A patch of aromatic and aliphatic side chains bordered by charges and exposed backbone poses a double chemical problem: a binder has to cover the oily surface while offering partners to any polar groups it takes away from water. The site studied here was of this kind, on the HigA family addiction module antidote protein from Acidithiobacillus ferrianus.

The target sequence, possibly one domain of the protein: MRRKKINQLHQHIGITRYRLAKEIGVPQRRIGEIVMGKRAVTPDTGLRLSRFFGMSDGFWVGLQTDYDLAVTRHAMQVVLN

The starting minibinder, 88 residues long: MSEKERREERVLRELDNALFVFKMLFENFAKSEEERENLKEAIRAYLRRQREKAPDLSPEVVERIRELFKKYGLEEFAKDRLGKYEEQ

Every structure and outcome below came from computational prediction, not from an assay.

In the starting model, the binder's first helix lay against target F53, M55, F59 and W60, while its second followed the target helix bearing D66, Y67 and R73. Each round mutated the current lead, the best binder so far, and was judged against it.

Per the model, the first round, K23R with Y85K, probably did not alter affinity. On helix 1, binder K23 had only grazed target I13, whereas arginine settled against it, as did binder Y72. Binder position 85, in a loop, had no stable partner before or after. The added packing brought no clear benefit, and the starting design remained the lead.

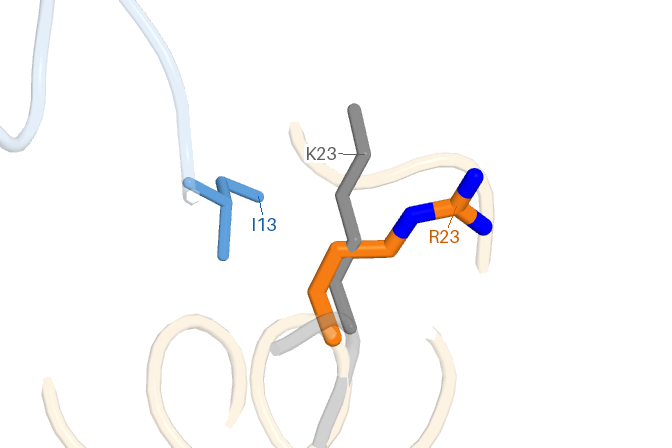
Binder K23R beside target I13, with the old side chain in gray, the new one in orange and the target in blue. Here and below, any dashes link polar atoms that lie close in one sampled model; the text follows the consensus of the predictions, so the two can differ.

The computed verdict on N38V with E41L was greatly reduced binding. On helix 2, binder N38 had rested on target Y67, A70 and V71, and binder E41 had touched target A70 while forming a salt bridge with target R73. Leucine cannot keep that charge pair, which may have contributed, but the variant could not be placed reliably and neither mutation was tested alone.

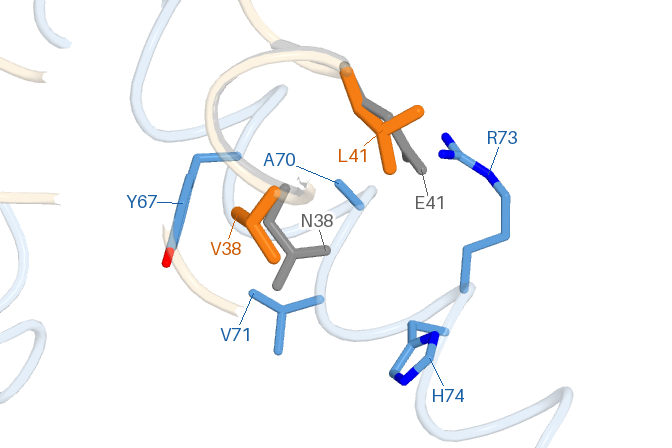
Binder N38V and E41L overlaid on the lead's pose, with target Y67, A70, V71, R73 and H74.

F22Y with I43V weakened predicted binding. Binder residue 22, on helix 1, lay against target F59 and L63 with either ring, while shortening binder residue 43, on helix 2, removed a faint contact with target L63. Tyrosine's hydroxyl may have been costly to bury among nonpolar neighbors, or valine may have supported the helices less well.

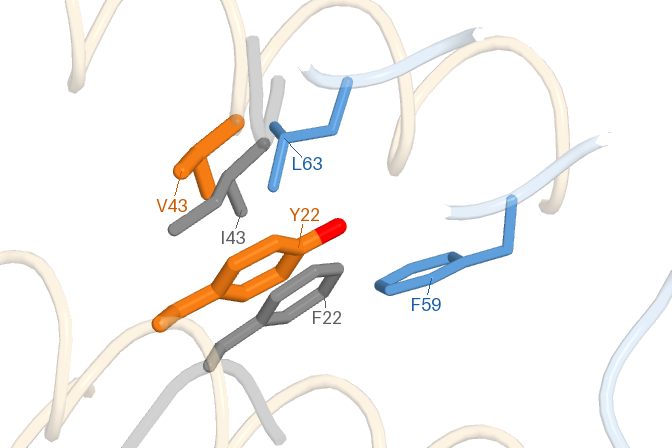
Binder F22Y and I43V with target F59 and L63.

A quick computational pass on E35T with A42S suggested that the pair hurt binding. Both sat on helix 2, where binder residue 35 only brushed target Y67 in either form. Binder S42 kept alanine's contacts with target D66 and Y67 and added a hydrogen bond to the backbone of target L63. Elsewhere, binder N17 gained target M55, but binder L39 lost target Y67. A new hydrogen bond must repay the cost of shedding water, and this one may not have done so.

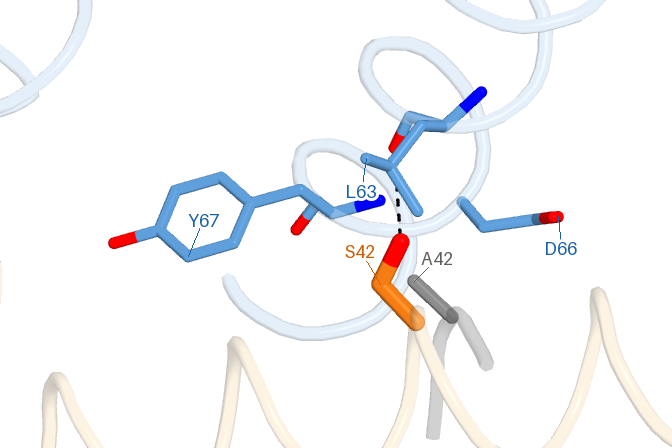
Binder A42S with target L63, D66 and Y67.

According to the model, E14Y with R49K probably left affinity where it was. On helix 1, binder E14 had skimmed target M55, and tyrosine merely skimmed target G54 and M55. On helix 2, lysine preserved the salt bridge from binder position 49 to target D66, suggesting that either positive side chain could serve. New packing of binder N17 on target M55, and of binder F29 on target R17 and I31, made no evident difference.

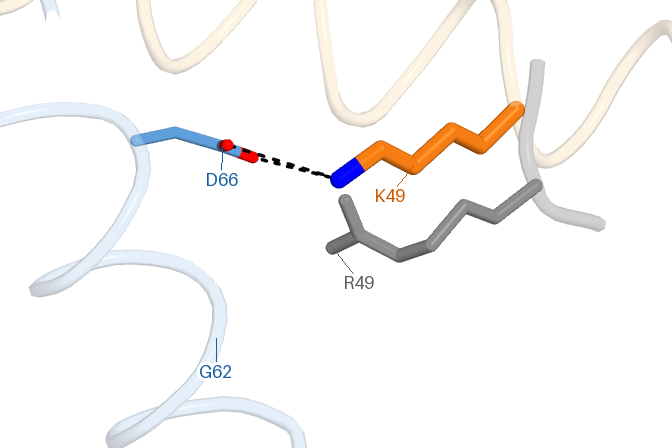
Binder R49K with target G62 and D66.

The predicted verdict on V21I with S32T was unchanged binding. Binder V21, on helix 1, sat among target F53, F59 and W60, and the larger isoleucine also reached target M55. Binder A18, however, lost its contact with target F59, perhaps offsetting the gain. Binder loop position 32 had no lasting contact in either form.

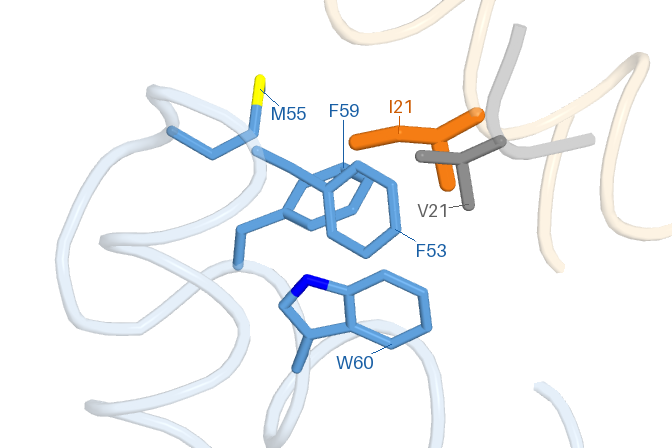
Binder V21I with target F53, M55, F59 and W60.

L39Y with Y46M, both on helix 2, weakened binding in the model. Binder L39 had packed against target Y67, but tyrosine made only glancing contact with target L63 and Y67. Binder M46 retained the old contact with target F59 and added target G62 and L63, while binder V21 lost target F59. The wider reach of methionine apparently did not make up for the disturbed packing.

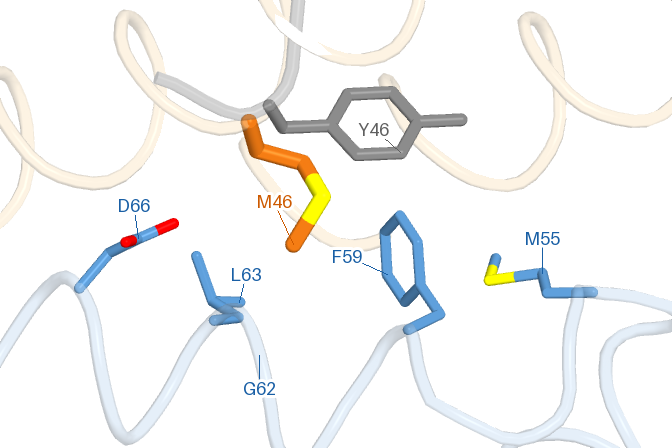
Binder Y46M with target M55, F59, G62, L63 and D66.

On a quick pass, N28S with E34L seemed neutral for predicted binding. Binder N28, on helix 1, had lightly touched target I15, R17 and V35, and serine stayed just within reach of the latter two. On helix 2, binder residue 34 leaned on target H74 as either glutamate or leucine, so that contact appeared not to need a charge.

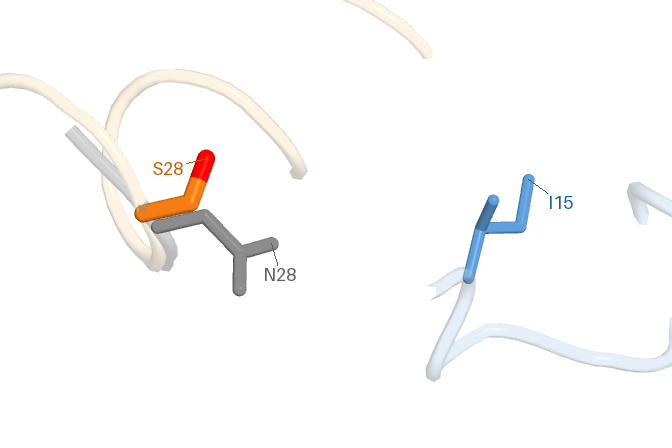
Binder N28S with target I15.

Per the model, N17L with A18L probably lowered affinity. On helix 1, binder N17 had hydrogen-bonded to the backbone of target F53 and G54. Leucine, lacking a side-chain amide, lay against target I6 instead. Binder L18 kept alanine's contacts with target M55 and F59, but binder F22 lost target L63 and binder A45 lost target D66. Either the missing hydrogen bonds or the added bulk could have been responsible.

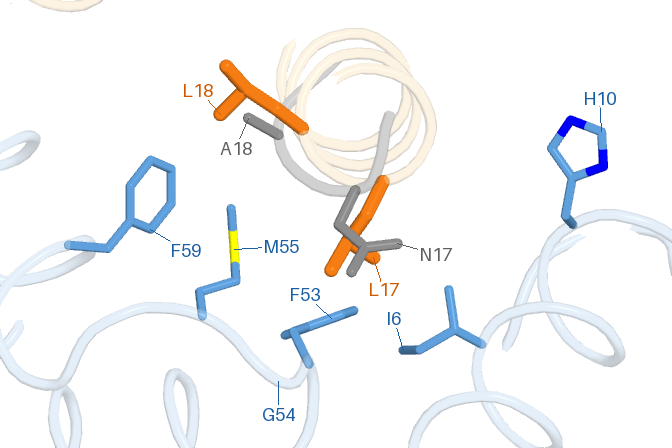
Binder N17L and A18L with target I6, H10, F53, G54, M55 and F59.

For E14K with R49I, the modelled verdict was sharply reduced binding. Binder E14 had scarcely met target M55, whereas binder R49 had paired with target D66. The variant had no dependable placement. Since lysine had been tolerated at binder position 49, losing the positive charge there was a plausible cause, although the charge reversal at position 14 could not be excluded.

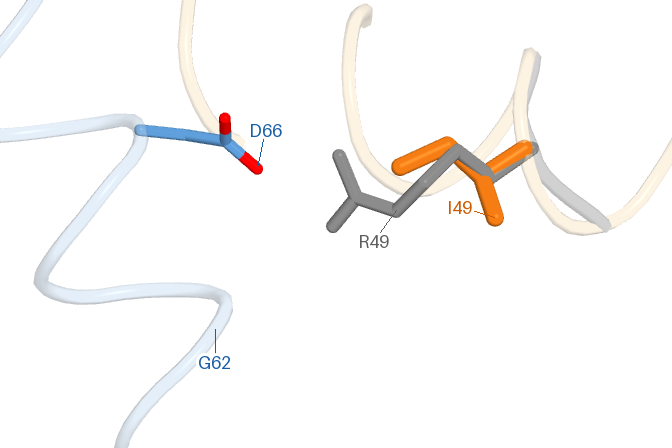
Binder R49I overlaid on the lead's pose, with target G62 and D66.

N28E with E35K strengthened predicted binding. Where binder N28 had made only marginal contacts, glutamate formed a salt bridge with target R17, which the earlier serine could not offer. Binder residue 35 went from brushing target Y67 to donating a hydrogen bond to the backbone of target M36. Both changes supplied a complementary polar partner, so either might have helped, and the pair was carried forward as the current lead.

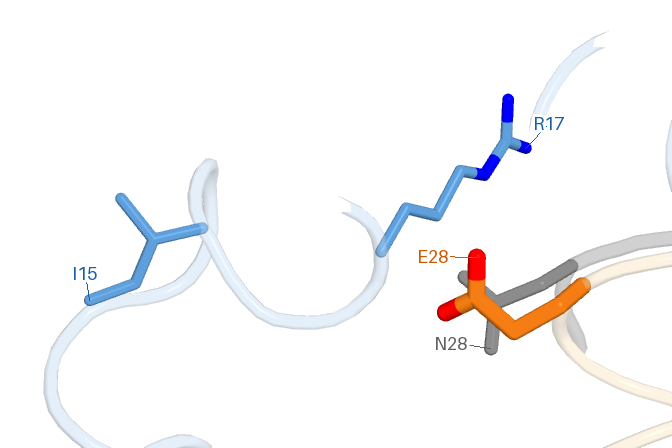
Binder N28E with target I15 and R17.

A quick look at the prediction for V21I with K31D suggested that the pair helped binding. Isoleucine again added target M55 to valine's contacts with target F53, F59 and W60, and this time no loss appeared at binder A18. Binder loop residue 31 made no stable contact with either charge. Because V21I had earlier been part of a neutral pair, its companion mutation or the new background may have mattered. Both mutations joined the lead.

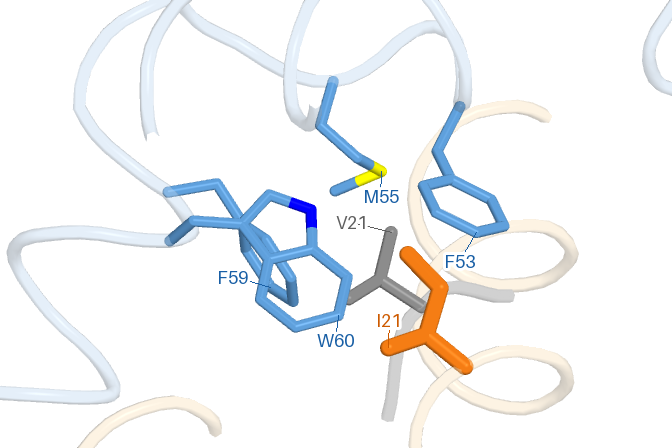
Binder V21I among target F53, M55, F59 and W60.

By the model's account, D16V with F29R probably boosted affinity. Both lay on helix 1, where binder residue 16 had no steady partner before or after. Binder F29 had rested on target V35 and Y67, whereas arginine hydrogen-bonded to the backbone of target I34 and V35 and lay along target M36 and G37. Carbonyls at the end of a helix often lack partners, which may explain why arginine suited this spot. Binder L25 and E28 also gained contact with target V35, and this variant became the current lead.

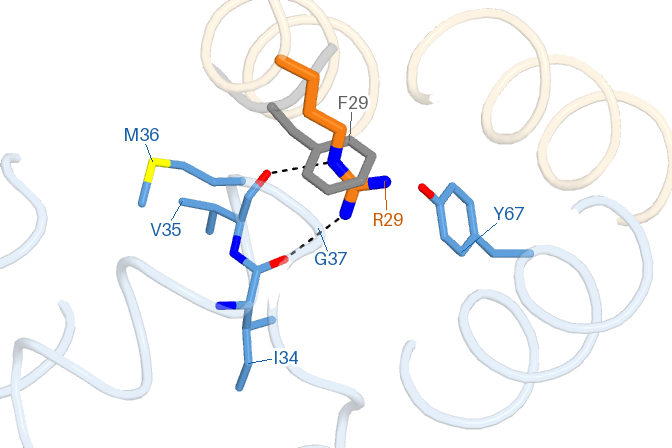
Binder F29R with target I34, V35, M36, G37 and Y67.

The verdict on E14Q with A42I was a large drop in predicted binding, with no reliable bound arrangement. In the current lead, binder E14 lay against target M55, and binder A42 was tucked against target L63, D66 and Y67. Branched isoleucine probably needed more room than the facing helices allowed, though its effect was not separated from that of E14Q.

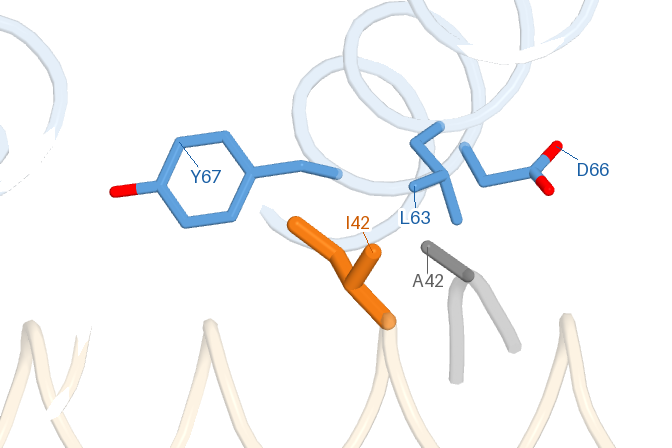
Binder A42I with target L63, D66 and Y67.

N17W with A42N severely weakened modelled binding, and again the binder's placement was uncertain. Tryptophan replaced an asparagine that had bonded to the backbone of target F53 and G54 and touched target M55. At binder position 42, a larger polar group replaced the methyl facing target L63, D66 and Y67. Serine, isoleucine and asparagine there had all appeared in poorer variants, consistent with a tight space, although each came with another mutation.

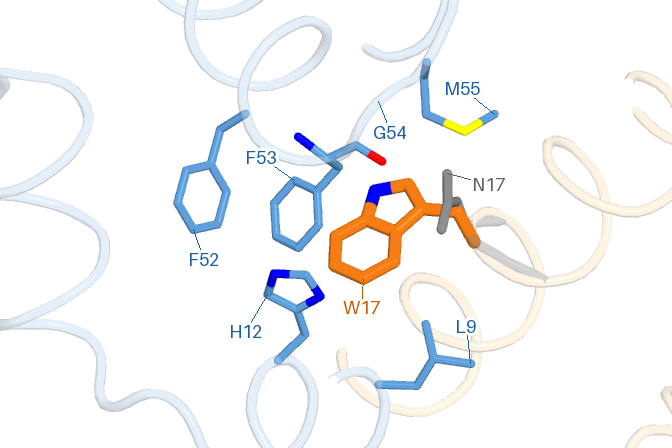
Binder N17W overlaid on the lead's pose, with target L9, H12, F52, F53, G54 and M55.

In a quick computational pass, M24E with R29G seemed to hurt binding badly. On helix 1, binder M24 had covered target F53 and W60, but glutamate held no lasting contact. Binder G29 gave up arginine's hydrogen bonds and only grazed target V35. Binder L25 also lost target W60, and binder E28 lost target V35. A charge beside aromatic rings and a glycine that could loosen the helix were both plausible liabilities.

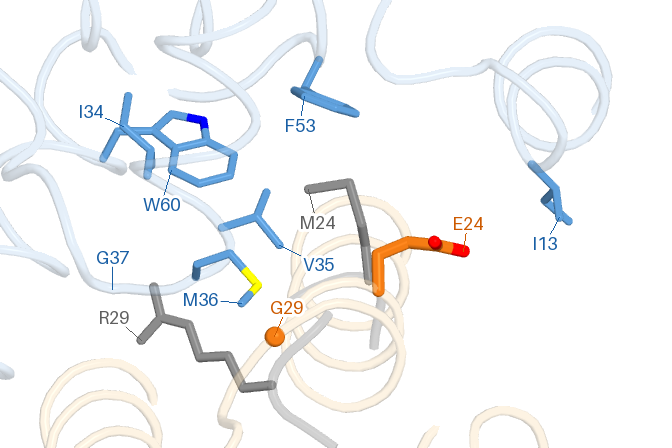
Binder R29G and M24E with target I13, I34, V35, M36, G37, F53 and W60.

Per the model, I21V with N38A probably lowered affinity. Binder residue 21 contacted target F53, F59 and W60 in both forms, so its contacts did not explain the drop. At binder position 38, alanine kept target Y67 but lost target A70 and V71, while binder R29 gained target Y67. Trimming both side chains may have left the interface less well filled, and the mutations were not kept.

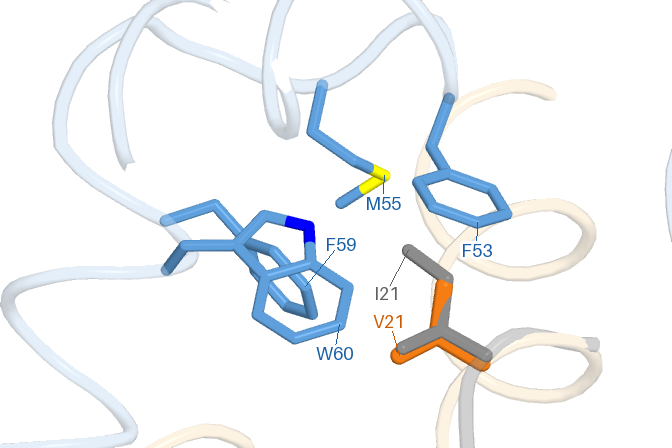
Binder I21V with target F53, M55, F59 and W60.

The best design overall was the lead from the thirteenth round, which carried D16V, V21I, N28E, F29R, K31D and E35K. It was predicted to bind far better than the start, with a confidently modelled interface.

Its sequence: MSEKERREERVLRELVNALFIFKMLFEERADSEEKRENLKEAIRAYLRRQREKAPDLSPEVVERIRELFKKYGLEEFAKDRLGKYEEQ

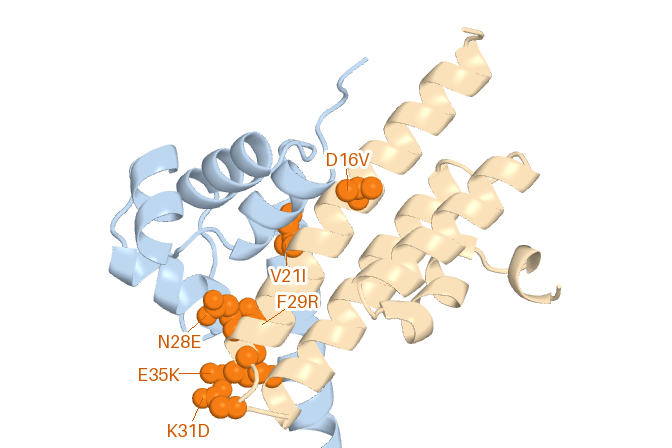
The final complex, with the target in pale blue, the binder in pale orange and the side chains that differ from the start as orange spheres.

For this target, the predictions favored a nonpolar face on helix 1, with binder A18, F20, I21, F22, M24 and L25 covering the surface around target F53, F59, W60 and L63. At its borders they favored matched polar groups: an amide at binder position 17 for the backbone of target F53 and G54, an acid at binder position 28 for target R17, and arginine at binder position 29 for the backbone of target I34 and V35. Binder V16, D31 and K35 had no steady contacts in the final model, so their value remained unclear.

On helix 2, the predictions favored a small alanine at binder position 42, with binder N38 and L39 against target Y67 and binder Y46 against target F59. They also favored an acid at binder position 41 for target R73, and arginine or lysine at binder position 49 for target D66. Since mutations always came in pairs, the things to avoid were inferences too: extra bulk at binder position 42, a charge or hydroxyl within the nonpolar face of helix 1, and replacements that removed the salt bridges or the hydrogen bonds to the target's backbone.